Side-chain substitutions in a minibinder against bacterial lumazine synthase

A surface that mixes charged and oily side chains poses a chemical problem: a binder has to cover the nonpolar parts without stripping water from charges that it cannot pair. This site on bacterial 6,7-dimethyl-8-ribityllumazine synthase is such a surface, with leucine and valine lying among acidic residues, histidines, glycines and a few basic groups.

The target sequence was: MTHHEGDLRAPQGARFAIIASRWNPRIVDALVAGARATFDGHGVAADDVDVVRVPGAWEIPLAAARLAQGGRHAAIVALGCVVRGDTRHFEHVADRCADGLARVQLDHGVPVANGVLAVDEQADAENRAGGSHGNKGEECALVALEMASLLAVLA

The starting design, a minibinder of 93 residues, was: HYYYGLSPSEYTPEERAEVAEREEFVEEFLAASGADSFEELDASGLRALAARFRERYPGPSAKLAFRYYLYFEYRPYFREHPENFRVVLDALA

Structure prediction before any mutation:
Amino acid sequence: MTHHEGDLRAPQGARFAIIASRWNPRIVDALVAGARATFDGHGVAADDVDVVRVPGAWEIPLAAARLAQGGRHAAIVALGCVVRGDTRHFEHVADRCADGLARVQLDHGVPVANGVLAVDEQADAENRAGGSHGNKGEECALVALEMASLLAVLA
Amino acid sequence: HYYYGLSPSEYTPEERAEVAEREEFVEEFLAASGADSFEELDASGLRALAARFRERYPGPSAKLAFRYYLYFEYRPYFREHPENFRVVLDALA
């Protein structure tokens, strides 16, 4: 039996993308900063990370699909924030975003780390954007590194 | 802590036990090596830690989990000294 696992480092020559929604900019910018700092601290040069801004979580899967179709990225980090009370159906937006990102992964064979926060309160998002629960952007960048490196050995 | 997106209050009993085991392993290593803290380890110390870990936990997935544990447990240190995390990655490869 042979076991395969990824590592917290990029395959040689790998590029990454961050897709970040604009809604809730203080939260999402902190998530982006966390992801960028993590890529930098793990040896991914800034020029090897593309940052793509979209209006909201609804638009993230389409941007991810286009980037994945281009074949230039070893993994994609999706970052956004949807708070209850911004829309009556905020769970619907978050669930459809997650479904779309899952489809992008399977359709294109590109990992997409889902860092789209769906929270009841602004404070819950803050806690996950550098607060008491860490930074989801950092965690997603680590997942992107692990999955990119794993897929490289599964080829 | 090192399980994705979870605070320690969200860990299962099994995850808490694993974290505690890793804490104990590192504490035992530091005591044996004469270091007062993890942050006193140099590259040679980090390689020795990795070698001791591989000897004690030869399972195929333990190394990846340990890399996550070290990164999150000692995040300020590795953020300040990213070259030292690369030493850990190489030694656990």
């Amino acid at each position: 039996m042979t076991h395969h696992e990824g590592d917290l480092r990029a395959p040689q020559g790998a590029r990454f993308a961050i897709i970040a929604s604009r809604w809730n900019p203080r939260i999402v910018d902190a998530l982006v900063a966390g992801a960028r700092a993590t890529f930098d601290g793990h040896g991914v040069a800034a020029d090897d990370v593309d940052v793509v801004r979209v209006p909201g979580a609804w638009e993230i899967p389409l941007a991810a699909a286009r980037l994945a179709q281009g074949g230039r990225h070893a993994a994609i980090v999706a970052l956004g924030c949807v708070v209850r009370g911004d829309t009556r159906h905020f769970e619907h937006v978050a669930d459809r975003c997650a479904d779309g990102l899952a489809r992008v992964q399977l359709d294109h064979g590109v990992p997409v780390a889902n860092g789209v926060l769906a929270v009841d309160e602004q404070a819950d998002a803050e806690n996950r954007a550098g607060g008491s629960h860490g930074n989801k952007g950092e965690e997603c960048a680590l997942v992107a590194l692990e999955m990119a490196s794993l897929l490289a050995v599964l080829a | 802590h090192y399980y994705y997106g979870l605070s320690p209050s969200e860990y299962t009993p099994e995850e808490r036990a694993e974290v505690a085991e890793r804490e104990e392993f590192v504490e035992e290593f530091l005591a044996a090596s004469g270091a007062d803290s993890f942050e006193e380890l140099d590259a040679s110390g980090l390689r020795a830690l990795a070698a001791r870990f591989r000897e004690r936990y030869p399972g195929p997935s333990a190394k990846l989990a340990f890399r996550y544990y070290l990164y999150f447990e000692y995040r300020p240190y590795f953020r300040e000294h990213p070259e030292n995390f690369r030493v850990v990655l190489d030694a656990l490869a």

All structures and binding outcomes here were computed, and none was checked by experiment. Each variant was made from the best design so far, called the parent sequence, and compared with it. The starting design could not be placed on the target with confidence, so it offered no contacts to reason from.

With L64F included, the binder was predicted to underperform the parent sequence. The substitution put an aromatic ring in place of a smaller, branched side chain in helix 3. Neither design had a reliable binding mode, so contacts could not explain the loss.

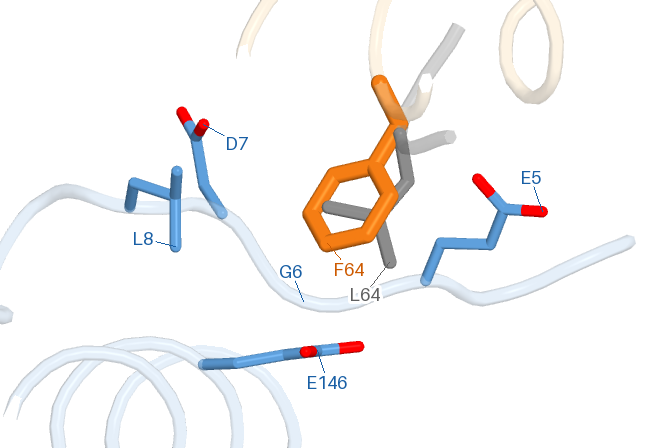
Binder substitution L64F is shown with target E5, G6, D7, L8 and E146, with the old side chain in gray, the new one in orange and the target residues in blue. Here and below, any dashes link polar atoms that lie close in one sampled model; a bond that most other predictions lack is treated as absent in the text.

Taken alone, the Y4R variant was expected to bind about as tightly as the parent sequence. Trading an aromatic loop residue for a positively charged one left the binder's placement uncertain, and the variant was not kept.

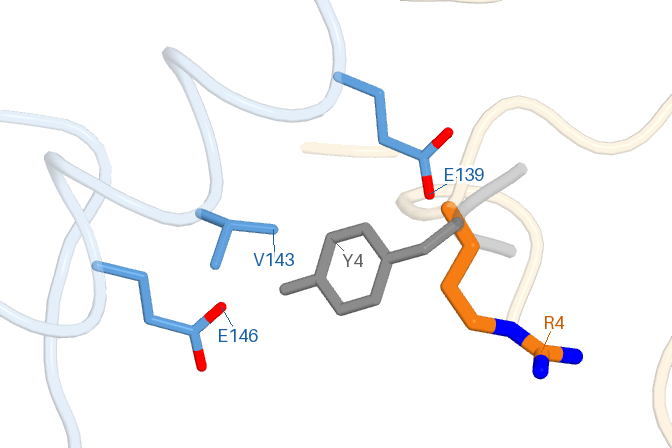
Binder substitution Y4R is shown with target E139, V143 and E146.

For S61G+Y68T, predicted binding was down. Both positions lay in helix 3, and neither glycine nor the beta-branched threonine generally favors a helix. The loss of the large tyrosine ring may also have mattered, but there was no dependable complex in which to tell these effects apart.

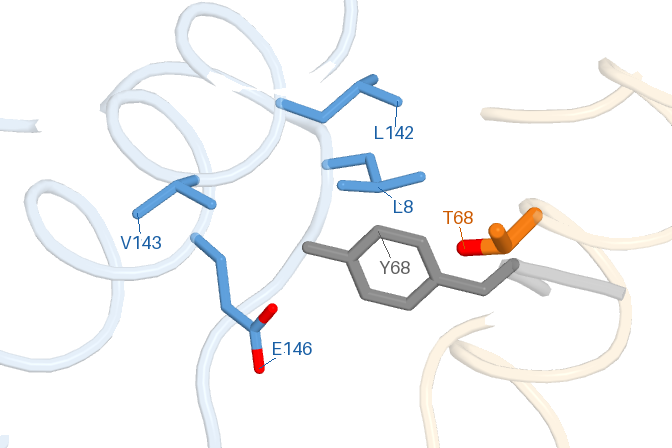
Binder substitution Y68T is shown with target L8, L142, V143 and E146.

In this binder, Y71L+F72I reduced predicted binding. Neighboring aromatic residues in helix 3 became smaller aliphatic ones, so hydrophobic character alone seemed not to be enough for this pair. The binder still had no settled position on the target.

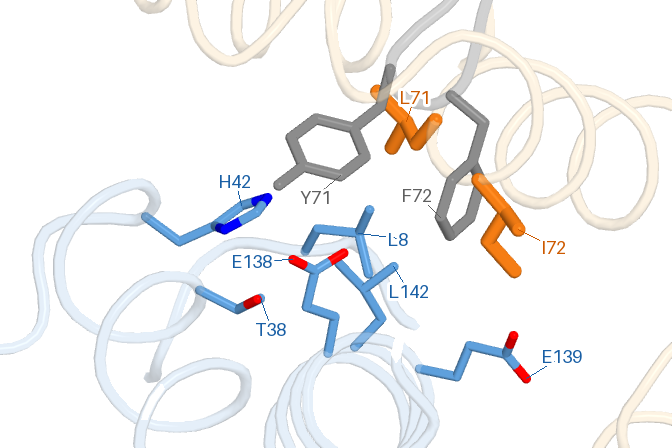
Binder substitutions Y71L+F72I are shown with target L8, T38, H42, E138, E139 and L142.

With P60A+R67F+L89D included, the binder was expected to fall short of the parent sequence. Helix 3 lost a proline and a positive charge, while helix 5 exchanged a nonpolar side chain for an acid. Making the binder more negative may have suited an acid-rich site poorly, although no trustworthy contacts were available to support that idea.

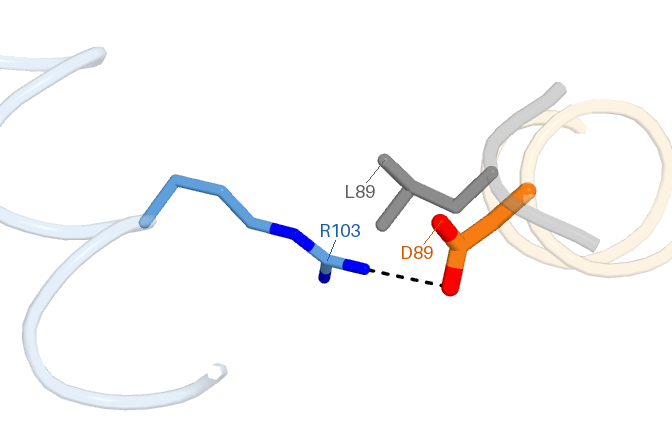
Binder substitution L89D is shown with target R103, with the old binder laid onto the new pose.

The G5N+R67G variant was predicted to bind less tightly than the parent sequence. A loop glycine gained a polar side chain, and an arginine in helix 3 lost its side chain altogether. Removing the charge at binder position 67 had again accompanied a loss, but alongside another substitution and without a clear binding mode.

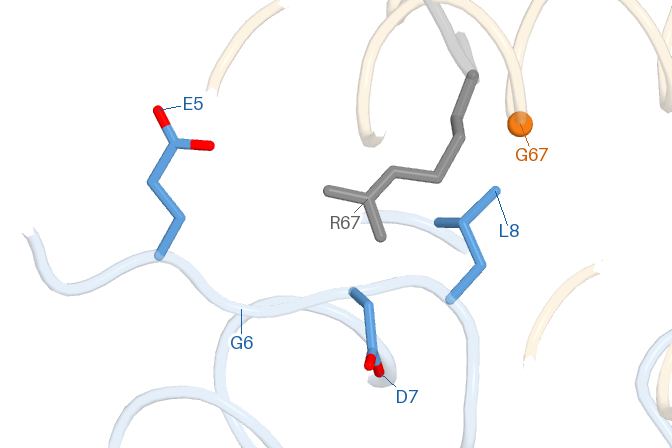
Binder substitution R67G is shown with target E5, G6, D7 and L8.

The computed call for Y71S+R79H+R86K was that binding was down. The variant removed a ring from helix 3, replaced an arginine in helix 4 with a mostly neutral histidine, and conserved a charge in helix 5. Its placement was too uncertain to explain the result.

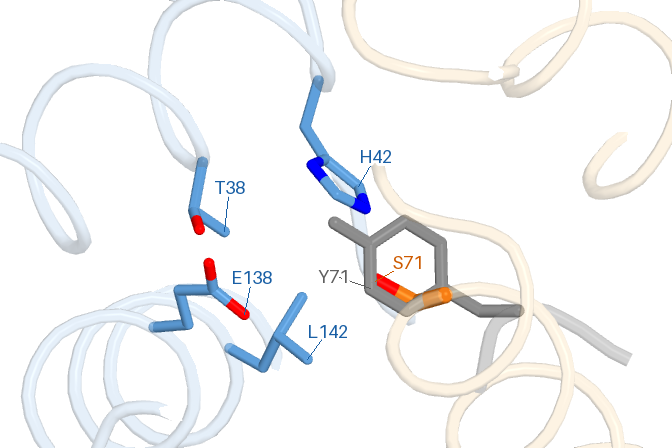
Binder substitution Y71S is shown with target T38, H42, E138 and L142.

In this binder, S9D did not appreciably alter predicted binding. A small polar loop residue became acidic, and neither version gave contacts firm enough to interpret. The starting design remained the parent sequence.

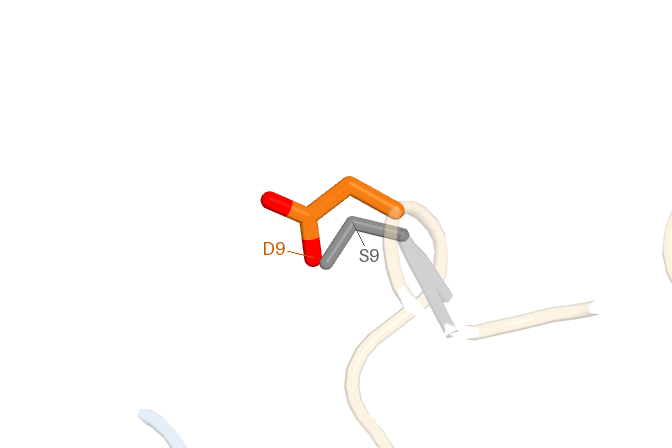
Binder substitution S9D is shown, with no target residue close enough to be drawn.

With F85N included, the binder was predicted to outbind the parent sequence. With phenylalanine at this helix 5 position there had been no reliable complex, whereas now one emerged in which binder N85 hydrogen-bonded to the backbone of target G41 and rested against target H42. A glycine leaves its backbone accessible, and a small amide can bond to it where a phenyl ring cannot, which plausibly helped to locate the binder. F85N was carried forward.

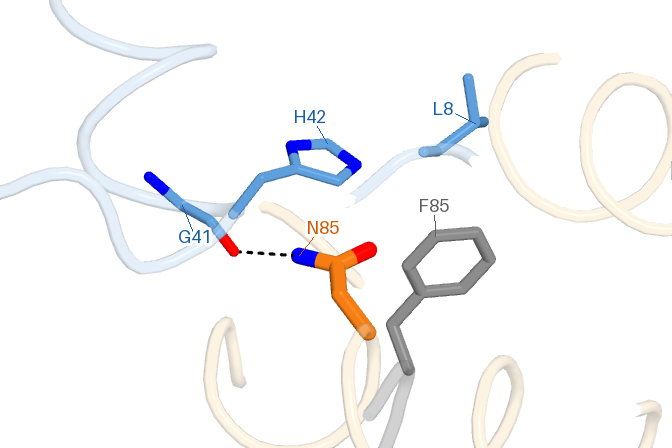
Binder substitution F85N is shown with target L8, G41 and H42.

Taken alone, the Y71M variant was expected to bind far less tightly than the new parent sequence. Binder Y71, in helix 3, had lain against target H42, E138 and L142 and hydrogen-bonded to E138. With methionine, the binder lost its defined placement. A flexible thioether offers neither a broad, rigid face nor a hydroxyl, so it probably could not serve this partly oily, partly polar patch.

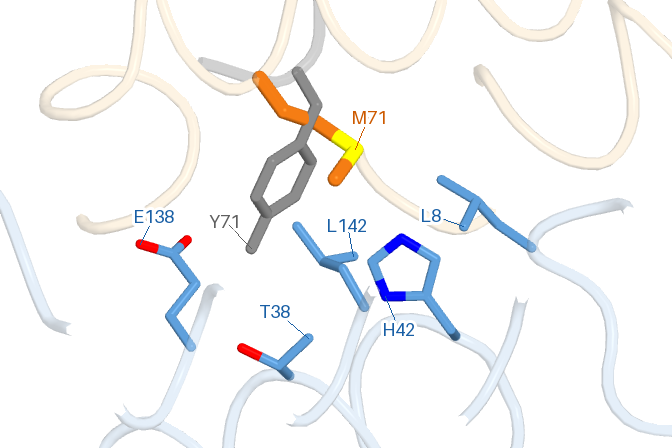
Binder substitution Y71M is shown with target L8, T38, H42, E138 and L142.

For G5E+F72N, computed binding was sharply down. Binder G5, in a loop, had only grazed target H133 and E139, while binder F72, in helix 3, had covered target L142. The variant could not be positioned reliably. An acid near target E139 may have been repelled, and an amide is a poor partner for leucine, so either substitution could have done the damage.

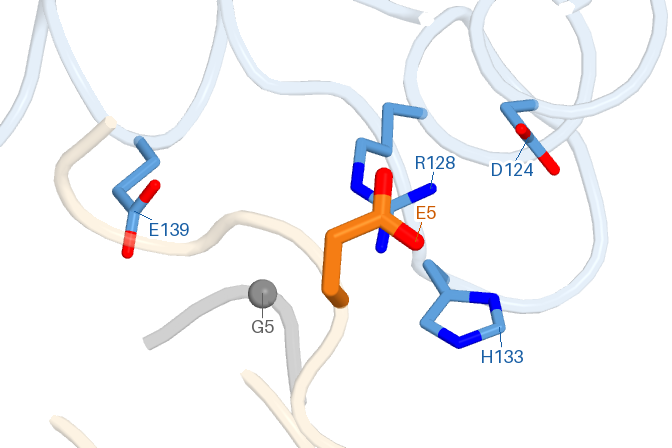
Binder substitution G5E is shown with target D124, R128, H133 and E139, with the variant laid onto the earlier design's pose.

In this binder, H1S+Y4R boosted predicted binding. In the binder's opening loop, H1 had made no lasting contact and S1 merely brushed target E146, while R4 touched target E139 as lightly as the tyrosine had. Elsewhere, binder Y68 gained contact with target E146, and binder F72 with target E139. A positive charge could suit these acids, but Y4R alone had been neutral in the starting design, and such faint loop contacts did not establish a cause. Both substitutions were carried forward.

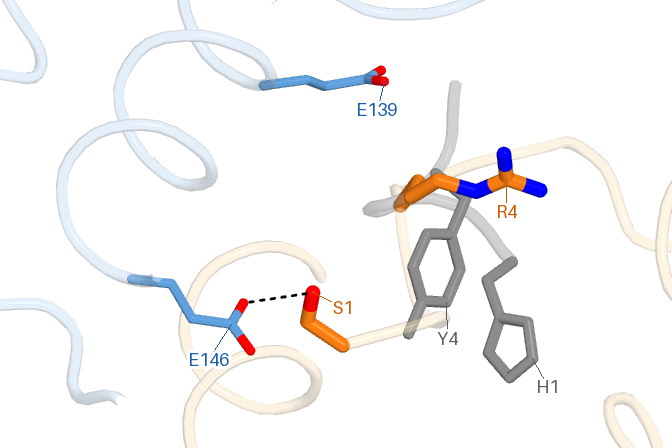
Binder substitutions H1S+Y4R are shown with target E139 and E146.

With R67K+F72L+P76G included, the binder was expected to outbind the parent sequence. In helix 3, binder K67 kept the arginine's contact with target L8 and added a salt bridge to target D7, a natural role for a hydrocarbon chain with a charged tip. Binder L72 lay against target E138, E139 and L142 just as phenylalanine had, and position 76, in helix 4, made no consistent contact in either form.

Other contacts shifted too. Binder Y68 exchanged its packing against target E146 for a hydrogen bond to the backbone of target L142. Binder Y71 gave up its packing and hydrogen bond with target E138 and reached target T38, and binder N85 gained a hydrogen bond to target H42. The new salt bridge was a plausible contributor, but no substitution could be credited alone. All three were carried forward.

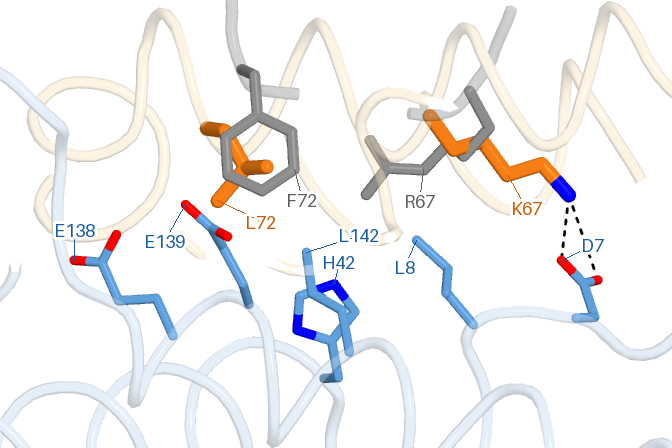
Binder substitutions R67K+F72L are shown with target D7, L8, H42, E138, E139 and L142.

The S7Y+L72H variant was predicted to bind far less tightly than the parent sequence. In the binder's loop, Y7 retained the serine's contact with target H133 and extended to target G134. Binder H72, however, lost the leucine's hold on target E138 and L142 and only skimmed E139. Binder S61 gained a hydrogen bond to target E5, while binder R86 came close to the like charge of target R9. The lost nonpolar cover seemed the likeliest cause, consistent with the F72N variant, although neither polar replacement was tested alone.

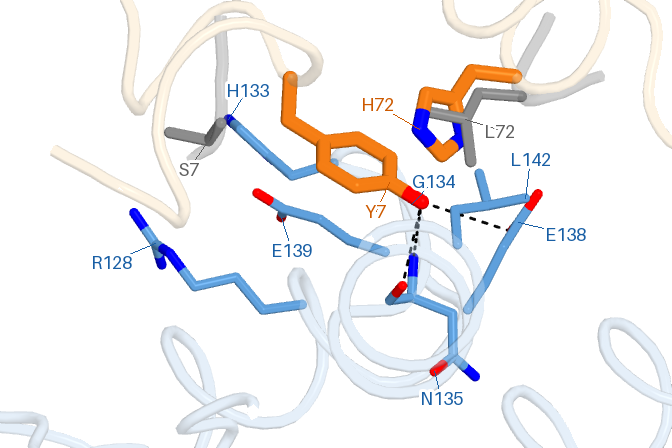
Binder substitutions S7Y+L72H are shown with target R128, H133, G134, N135, E138, E139 and L142.

The computed call for Y2L+L46V+V87I was that binding was flat. These positions, in the opening loop, helix 2 and helix 5, had no persistent contact with the target before or after, which probably explained their tolerance. Binder S61 picked up hydrogen bonds to target E5 without evident benefit, and the variant was not kept.

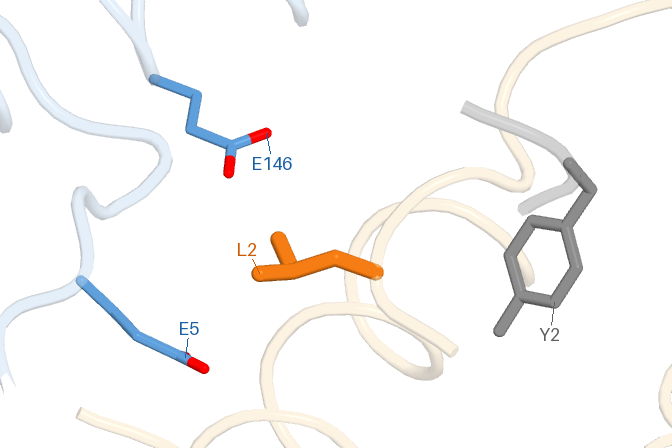
Binder substitution Y2L is shown with target E5 and E146, with the old binder laid onto the new pose.

In this binder, L64F+R79Q greatly reduced predicted binding. In helix 3, binder F64 kept the leucine's contacts with target D7, L8 and E146 and added target G6, while binder L89 reached target L8. In helix 4, binder R79 had rested on target A37 and formed a salt bridge with target E138, but the shorter, neutral Q79 scarcely reached either. Losing that charge pair probably hurt. L64F alone had also been unfavorable in the starting design, so the ring may have shared the blame despite its wider contact.

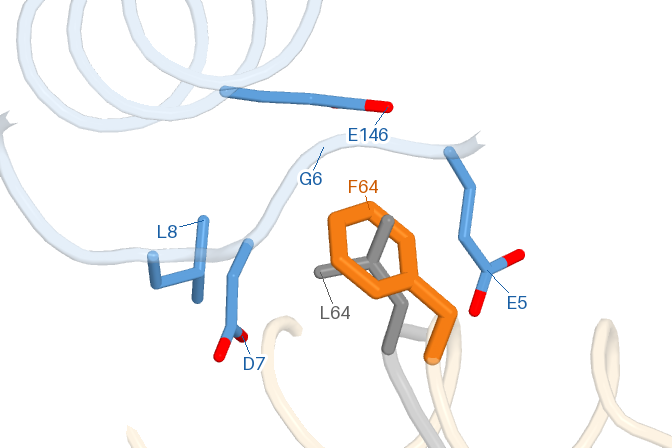
Binder substitution L64F is shown with target E5, G6, D7, L8 and E146.

The best design overall carried H1S+Y4R+R67K+F72L+P76G+F85N. It was predicted to bind far better than the starting design, with moderate confidence in the modelled interface.

Its sequence was: SYYRGLSPSEYTPEERAEVAEREEFVEEFLAASGADSFEELDASGLRALAARFRERYPGPSAKLAFKYYLYLEYRGYFREHPENNRVVLDALA

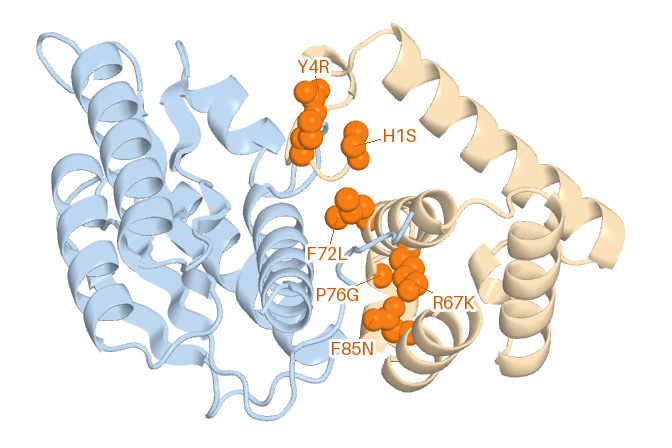
The whole final complex is shown with the target in pale blue, the binder in pale orange and the side chains that differ from the start as orange spheres.

The predictions favored a binder whose helix 3 covered target L8 and L142 with leucines and tyrosines. Binder L64 lay against target D7, L8 and E146. Binder Y68 covered target L8, L142 and V143 while hydrogen-bonding to E146 and the L142 backbone. Binder position 71 did best as tyrosine, against target T38, H42 and L142, and position 72 suited leucine or phenylalanine. In helix 5, a small amide at binder position 85, bonding to target G41 and H42, was the one gain traced to a single substitution.

Around this core, the favored design met target acids with long, positive side chains: binder K67 paired with target D7, and binder R75 and R79 with target E138. Further contacts, never tested in isolation, joined binder G5, S7, E10, P60 and L89 to target K136, H133, R128, H3 and H42, respectively. The predictions argued most directly against methionine at binder position 71 and phenylalanine at 64 or 85. On the weaker evidence of combined substitutions, they also disfavored a polar residue at 72, an acid at 5, and the loss of the ring at 68 or of the positive charge at 67 or 79.